A minibinder against a DUF7489 domain, one substitution at a time

The target is a DUF7489 domain-containing protein from Actinomycetes, shown here possibly as a single domain: MFRSRRVNEDEEWEGVVDGKSRNMPDGSNLYHYLKVAFTDGKSRKIRVDGSLWNAVSEGDGIVKRAGSAPSKK
The starting design is a 72-residue minibinder: SEEEEMREFVKELKELFLNLLRKEGVSEELIREAKKGFKKIQKFYIKNYEIANDDPYESFENYYRRVLRKAQ

The two are predicted to dock like this:
Amino acid sequence: MFRSRRVNEDEEWEGVVDGKSRNMPDGSNLYHYLKVAFTDGKSRKIRVDGSLWNAVSEGDGIVKRAGSAPSKK
Amino acid sequence: SEEEEMREFVKELKELFLNLLRKEGVSEELIREAKKGFKKIQKFYIKNYEIANDDPYESFENYYRRVLRKAQ
């Protein structure tokens, strides 16, 4: 039984960029990741689109609102 | 555990897409190559099981499509 793992579009959070990385998990397409330090003290690596990745640096604020992609504060 | 759940999921995905390749009739040589590629994708997601906003199905499907293009 196969299921796609879905991205949670309804989540909300904010945090600070703590790191940036890129990878090609499928061998072909460049995926962009930000390590985000959240307000609760936890951090997580999050896949983002390339336009956001290019627009932010470590130390920048970042926010996710329900129904929207993450964006620079 | 989330790691065990990811390990099972990517194993199922590898089996799914290998079966789809066999149904397409691609060469055994290309099947052997594809197995190596799917194993690399598995390792990435098992190591990185905590990444949010990412879907391993996309990576397996993209690689599967690339293998099919080579077969044509």
Every structure and every outcome below is a structure prediction model's opinion of the interface; nothing here was measured in a laboratory.

The first mutant combined two substitutions in the binder loop that runs alongside a target strand: E to D at position 50 and A to Q at position 52. Predicted affinity increased, and both changes were carried forward. E50 had made a backbone hydrogen bond to target R44, whereas D50 only grazed R44 and K45. Q52 kept what A52 had, namely contact with R44 and backbone pairing with K45 and R47. The contacts do not account for the gain, and the two substitutions cannot be separated here.

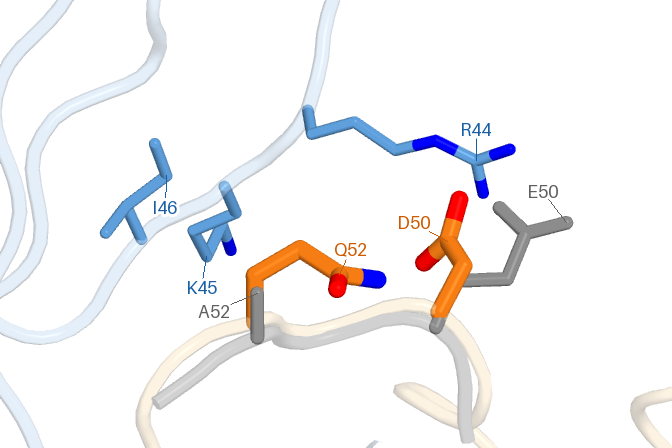
Close-up of E50D and A52Q beside target residues R44, K45 and I46, with old side chains in gray, new ones in orange and the target in blue. The close-ups each come from a single predicted structure, whose polar contacts are dashed; some don't hold up in repeat predictions, and the text doesn't count them.

The next mutant changed the same loop, Q to N at position 52. Predicted affinity decreased sharply, so the current lead kept Q52. Asparagine is also a polar amide, but one carbon shorter. N52 still paired with the backbone of target K45, yet lost both the pairing with R47 and the side-chain contact with R44. The likeliest reason is the weakened strand pairing.

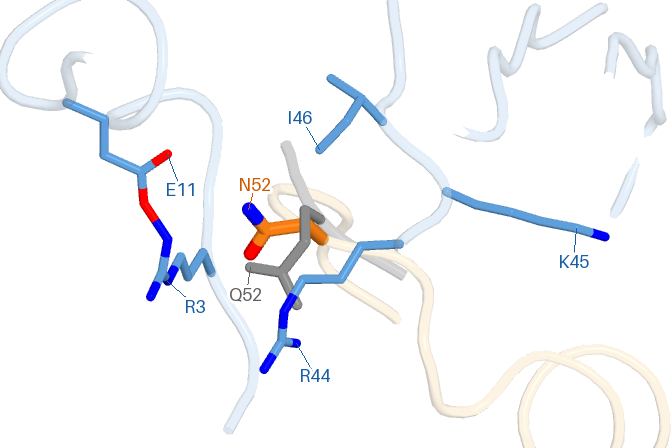
Close-up of Q52N, with target residues including R44, K45 and I46.

In helix 1, the substitution was M to V at position 6, close to target R5. Predicted affinity increased, and V6 joined the current lead. M6 had no lasting contact with the target in that lead; V6 touched R5 lightly, and its neighbor F9 settled against S4. These are small changes, so they explain the result only in part, though the smaller side chain may have let this end of the helix sit a little better.

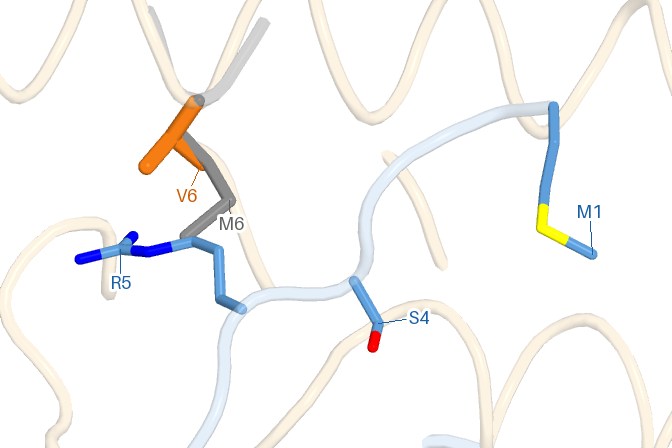
Close-up of M6V near target residues M1, S4 and R5.

Position 52 was changed again, this time Q to S. This mutant lost predicted affinity, and Q52 stayed. As with asparagine, S52 paired with target K45 but no longer with R47, and the side-chain contacts with R44 and I46 disappeared. Binder N48 gained a hydrogen bond to K45 and N53 came up against I46, but these apparently did not make up for the lost pairing.

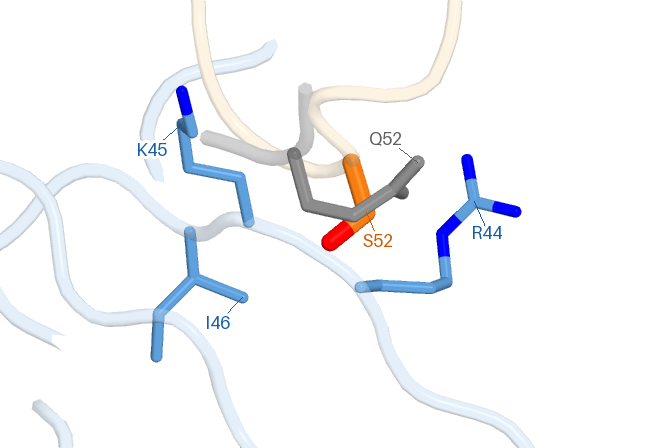
Close-up of Q52S beside target residues R44, K45 and I46.

Two helix positions changed together in the following mutant: Y to K at position 45, in helix 2, and E to D at position 58, in helix 3. The result was a decrease in predicted affinity, and neither was kept. Binder Y45 had lain against target P25; its lysine replacement only brushed P25 and Y31. D58 preserved the salt bridge with target R47. Elsewhere, D55 gained a salt bridge with R3, while N62 and R66 gained hydrogen bonds to Y31 and to the backbone of G27. Against that, D54 lost its hydrogen bond to Y33 and S59 its contact with D26. Losing an aromatic ring beside a proline may have hurt, but the pair was never split to check.

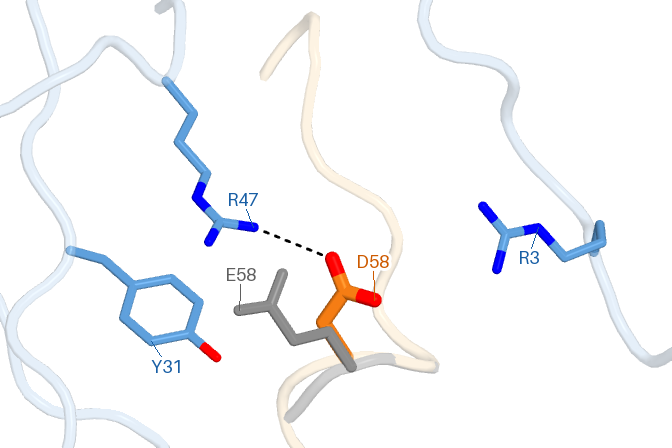
Close-up of E58D near target residues R3, Y31 and R47.

Back in helix 1, E became R at position 12. Predicted affinity was essentially unchanged, and the current lead stayed as it was. E12 had rested on target F2, while R12 made no stable contact. F9 reached M1 and R66 reached S28 in compensation. The contact with F2 seems to have been worth little, even with the charge reversed.

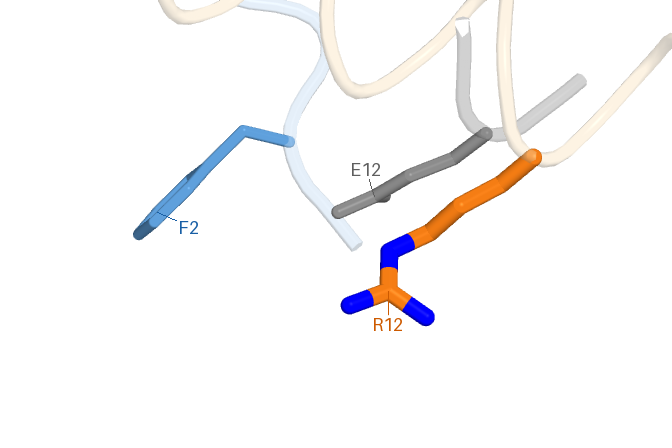
Close-up of E12R and target residue F2.

In the loop, the change was N to M at position 53. This mutant was predicted to bind about as well as the current lead, which was retained. The side chain of N53 had hydrogen-bonded to the backbone of target R47. M53 gave that up and lay against K64 and P70 instead, and the new nonpolar contact may have roughly paid for the lost hydrogen bond.

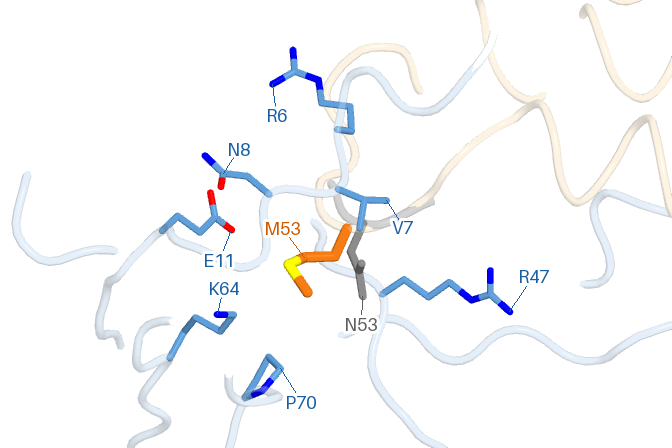
Close-up of N53M with target residues including V7, R47, K64 and P70.

Two residues along the same loop, D was replaced by W at position 55. There was a large drop in predicted affinity, and D55 remained. The aspartate had been in contact with target S4 and hydrogen-bonded to it. W55 touched S4 and R6 without that hydrogen bond, and the whole binder shifted on the target. A side chain this bulky probably could not fit where the small acid had been.

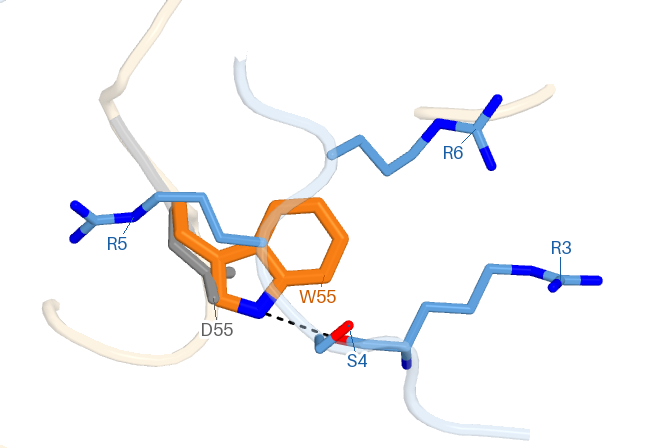
Close-up of D55W among target residues R3, S4, R5 and R6.

Another loop mutant carried N to Q at position 48. Predicted affinity fell steeply, and the substitution was dropped. N48 had only skimmed target K45. With Q48 the model could not place the binder reliably, so there are no new contacts to compare. Nothing in the contacts shows why one extra carbon should matter so much, and the size of this effect deserves caution.

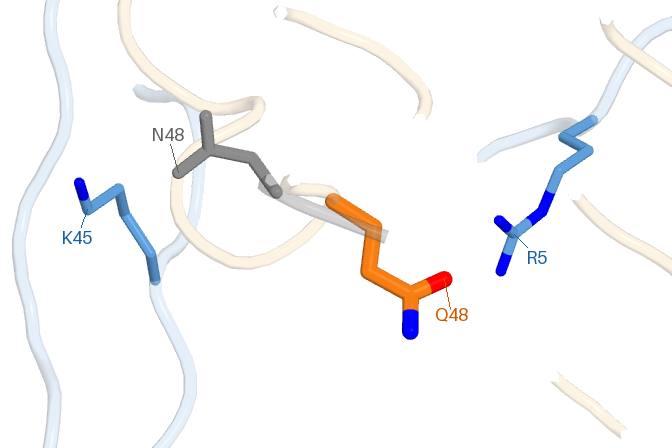
Close-up of N48Q, with the variant laid onto the earlier design's pose, near target residues R5 and K45.

Helix 3 was changed alone next, E to V at position 58. Predicted affinity decreased, and E58 was kept. E58 had formed a salt bridge with target R47, which valine, having no charge, cannot do; V58 merely grazed Y31. D54 also lost its salt bridge with R47, and S59 its hydrogen bond to Y31. New hydrogen bonds from N48 to K45 and from R66 to the backbone of G27 did not offset the loss of charge pairing, which is the probable cause.

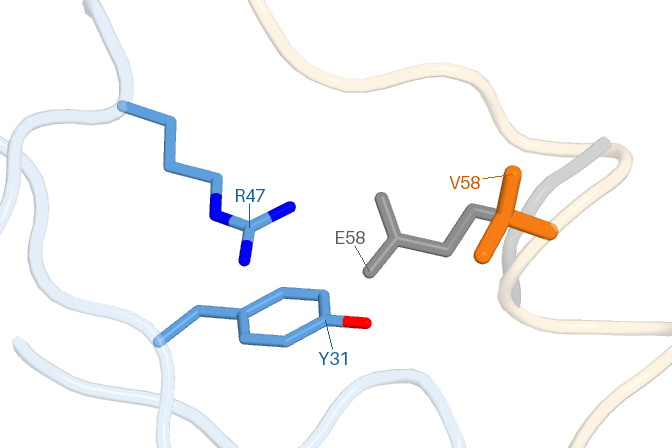
Close-up of E58V facing target residues Y31 and R47.

One mutant paired F to Y at position 44, in helix 2, with D back to E at position 50. It came out with lower predicted affinity, leaving F44 and D50 in place. F44 had been nestled against target N23, P25 and Y33. Y44 held on to N23 and P25 and replaced its packing on Y33 with a hydrogen bond. E50 touched R44 and K45 as lightly as D50 had. F9 lost S4, and Q52 lost I46. The added hydroxyl may suit this largely nonpolar spot less well, although the change at position 50 could have contributed.

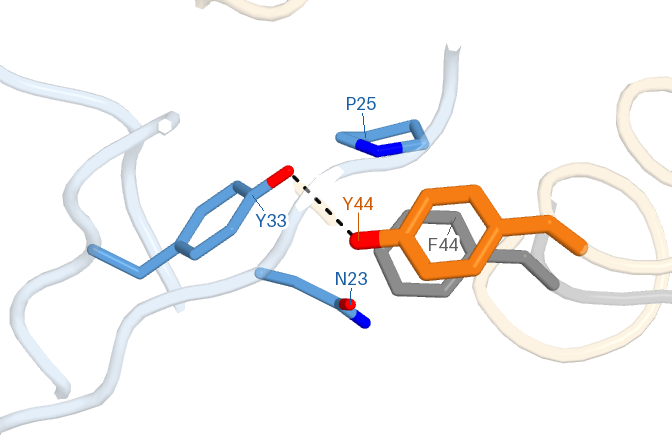
Close-up of F44Y against target residues N23, P25 and Y33.

In helix 1, L was exchanged for M at position 16. The model saw no real difference in affinity, and L16 stayed. Leucine had rested on target F2, and methionine made no lasting contact. As at position 12, losing F2 cost nothing noticeable, which suggests that this contact contributes little.

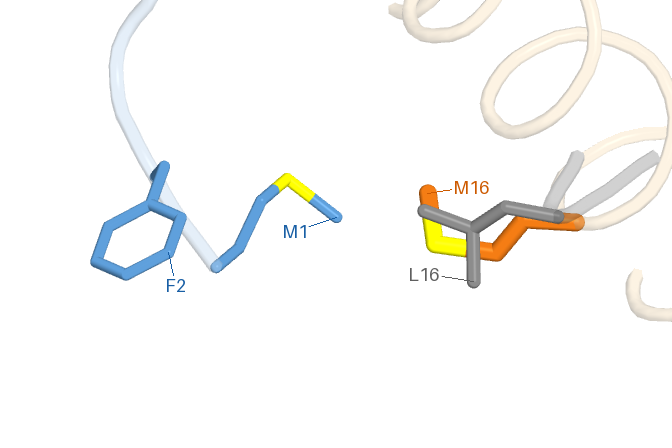
Close-up of L16M near target residues M1 and F2.

The loop then took two substitutions at once, Y to K at position 49 and D to Y at position 54. Predicted affinity dropped by a large margin, and both were discarded. Y49 had no steady partner, and K49 just touched target R5. D54 had done far more, with a hydrogen bond to Y33, a salt bridge with R47 and contact with both. Y54 instead lay on Y31 and made a backbone hydrogen bond to S4. R66 gained a hydrogen bond to the backbone of G27, but E2 lost its salt bridge with R44, and F44 and binder Y45 came away from P25. Removing the acid opposite R47 is a plausible cause, but the added lysine cannot be ruled out.

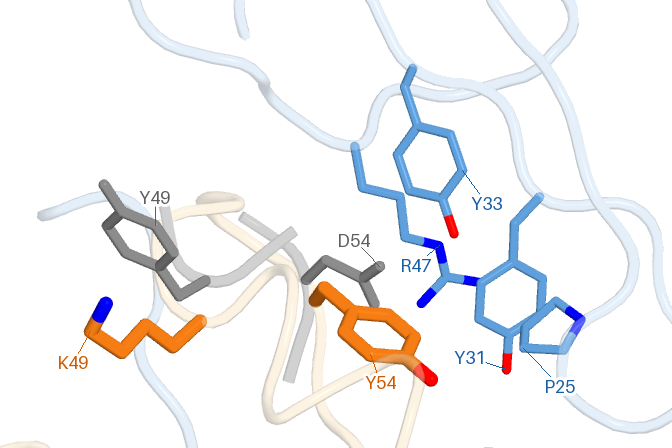
Close-up of Y49K and D54Y around target residues P25, Y31, Y33 and R47.

Position 54 changed once more, from D to E. Predicted affinity increased, and E54 entered the current lead. The glutamate kept the hydrogen bond to target Y33 and the contact with Y33 and R47, and it also reached Y31. A distinct salt bridge with R47 was no longer seen, and Q52 lost its contact with I46. The side chain is one carbon longer with the same negative charge, and that extra reach may be what helped.

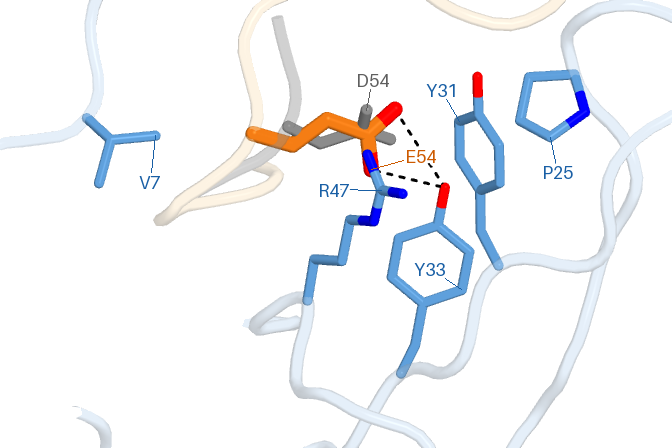
Close-up of D54E with target residues V7, P25, Y31, Y33 and R47.

At position 53, N was replaced by H. The mutant showed a decrease in predicted affinity, and N53 was retained. H53 lay against target V7 and W13 and hydrogen-bonded to E11, but the hydrogen bond to the backbone of R47 was gone. Q52 regained I46, while D55 lost its hydrogen bond to S4. Methionine here had also given up the R47 bond without harm, so the additional loss at S4 may be what tipped the balance.

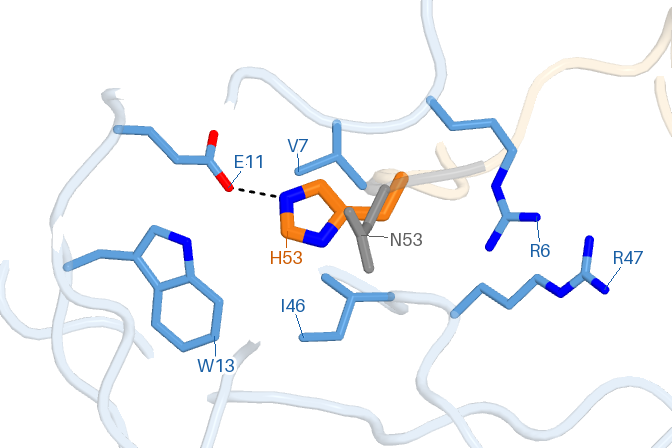
Close-up of N53H with target residues including V7, E11, W13 and R47.

Two tryptophans came in together, E to W at position 12 in helix 1 and N to W at position 48 in the loop. Predicted affinity decreased greatly, and the lead was left unchanged. W12 covered target F2, which E12 had not been touching in this lead. W48 lay on K45, where N48 had made a hydrogen bond. L16 lost F2, and D55 exchanged its hydrogen bond to S4 for a salt bridge with R3. Q52 also gained I46, and N62 a hydrogen bond to Y31. So many contacts were kept or gained that they do not explain the size of the drop, and the two changes cannot be told apart.

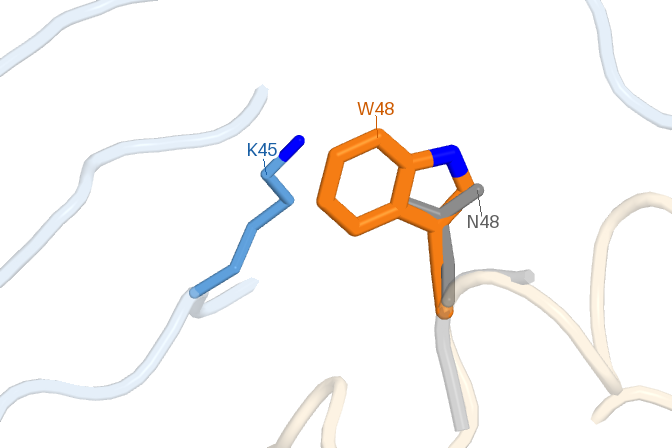
Close-up of N48W and target residue K45.

The best design overall was therefore the lead carrying V6, D50, Q52 and E54, with a predicted affinity far above that of the starting design: SEEEEVREFVKELKELFLNLLRKEGVSEELIREAKKGFKKIQKFYIKNYDIQNEDPYESFENYYRRVLRKAQ

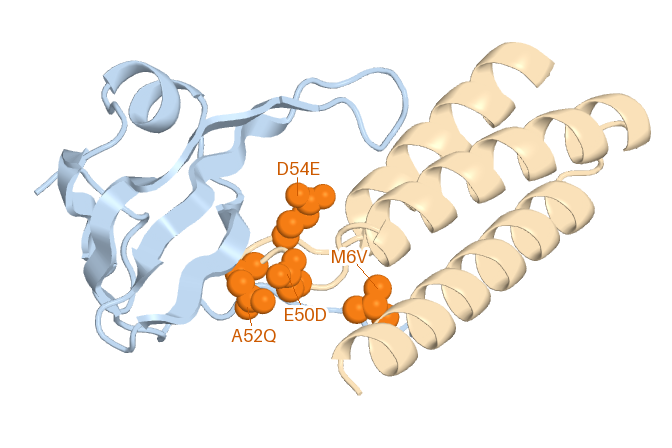
The whole final complex, with the target in pale blue, the binder in pale orange and the side chains that differ from the start as orange spheres.

Taken together, the predictions favor a binder that puts acids in front of target R47 and the tyrosines beside it. Position 54 wants a carboxylate, with glutamate preferred to aspartate; tyrosine there did badly, though only alongside Y49K. Position 58 also favors an acid, since valine alone lowered predicted affinity. Aspartate at 58 kept the salt bridge but was tried only with Y45K.

The loop should pair with the target strand at K45 and R47. At position 52 glutamine is favored over asparagine and serine, both of which lost the pairing with R47; alanine kept it, and its replacement came with E50D. Position 48 favors asparagine, as glutamine did poorly alone and tryptophan did poorly in company. Position 55 favors a small acid near S4, and tryptophan there is best avoided. Position 53 accepts asparagine or methionine, but histidine less readily.

In helix 2, aromatic side chains at 44 and 45 appear to suit P25 and its surroundings, with phenylalanine the safer choice at 44, though both positions were tested only in combinations. In helix 1, valine is favored over methionine at position 6, while 12 and 16 have some freedom: arginine and methionine, respectively, changed little. The polar contacts of S59, N62 and R66 with Y31, D26 and S28 were present in the final model, but those residues were never varied, so their importance remains open.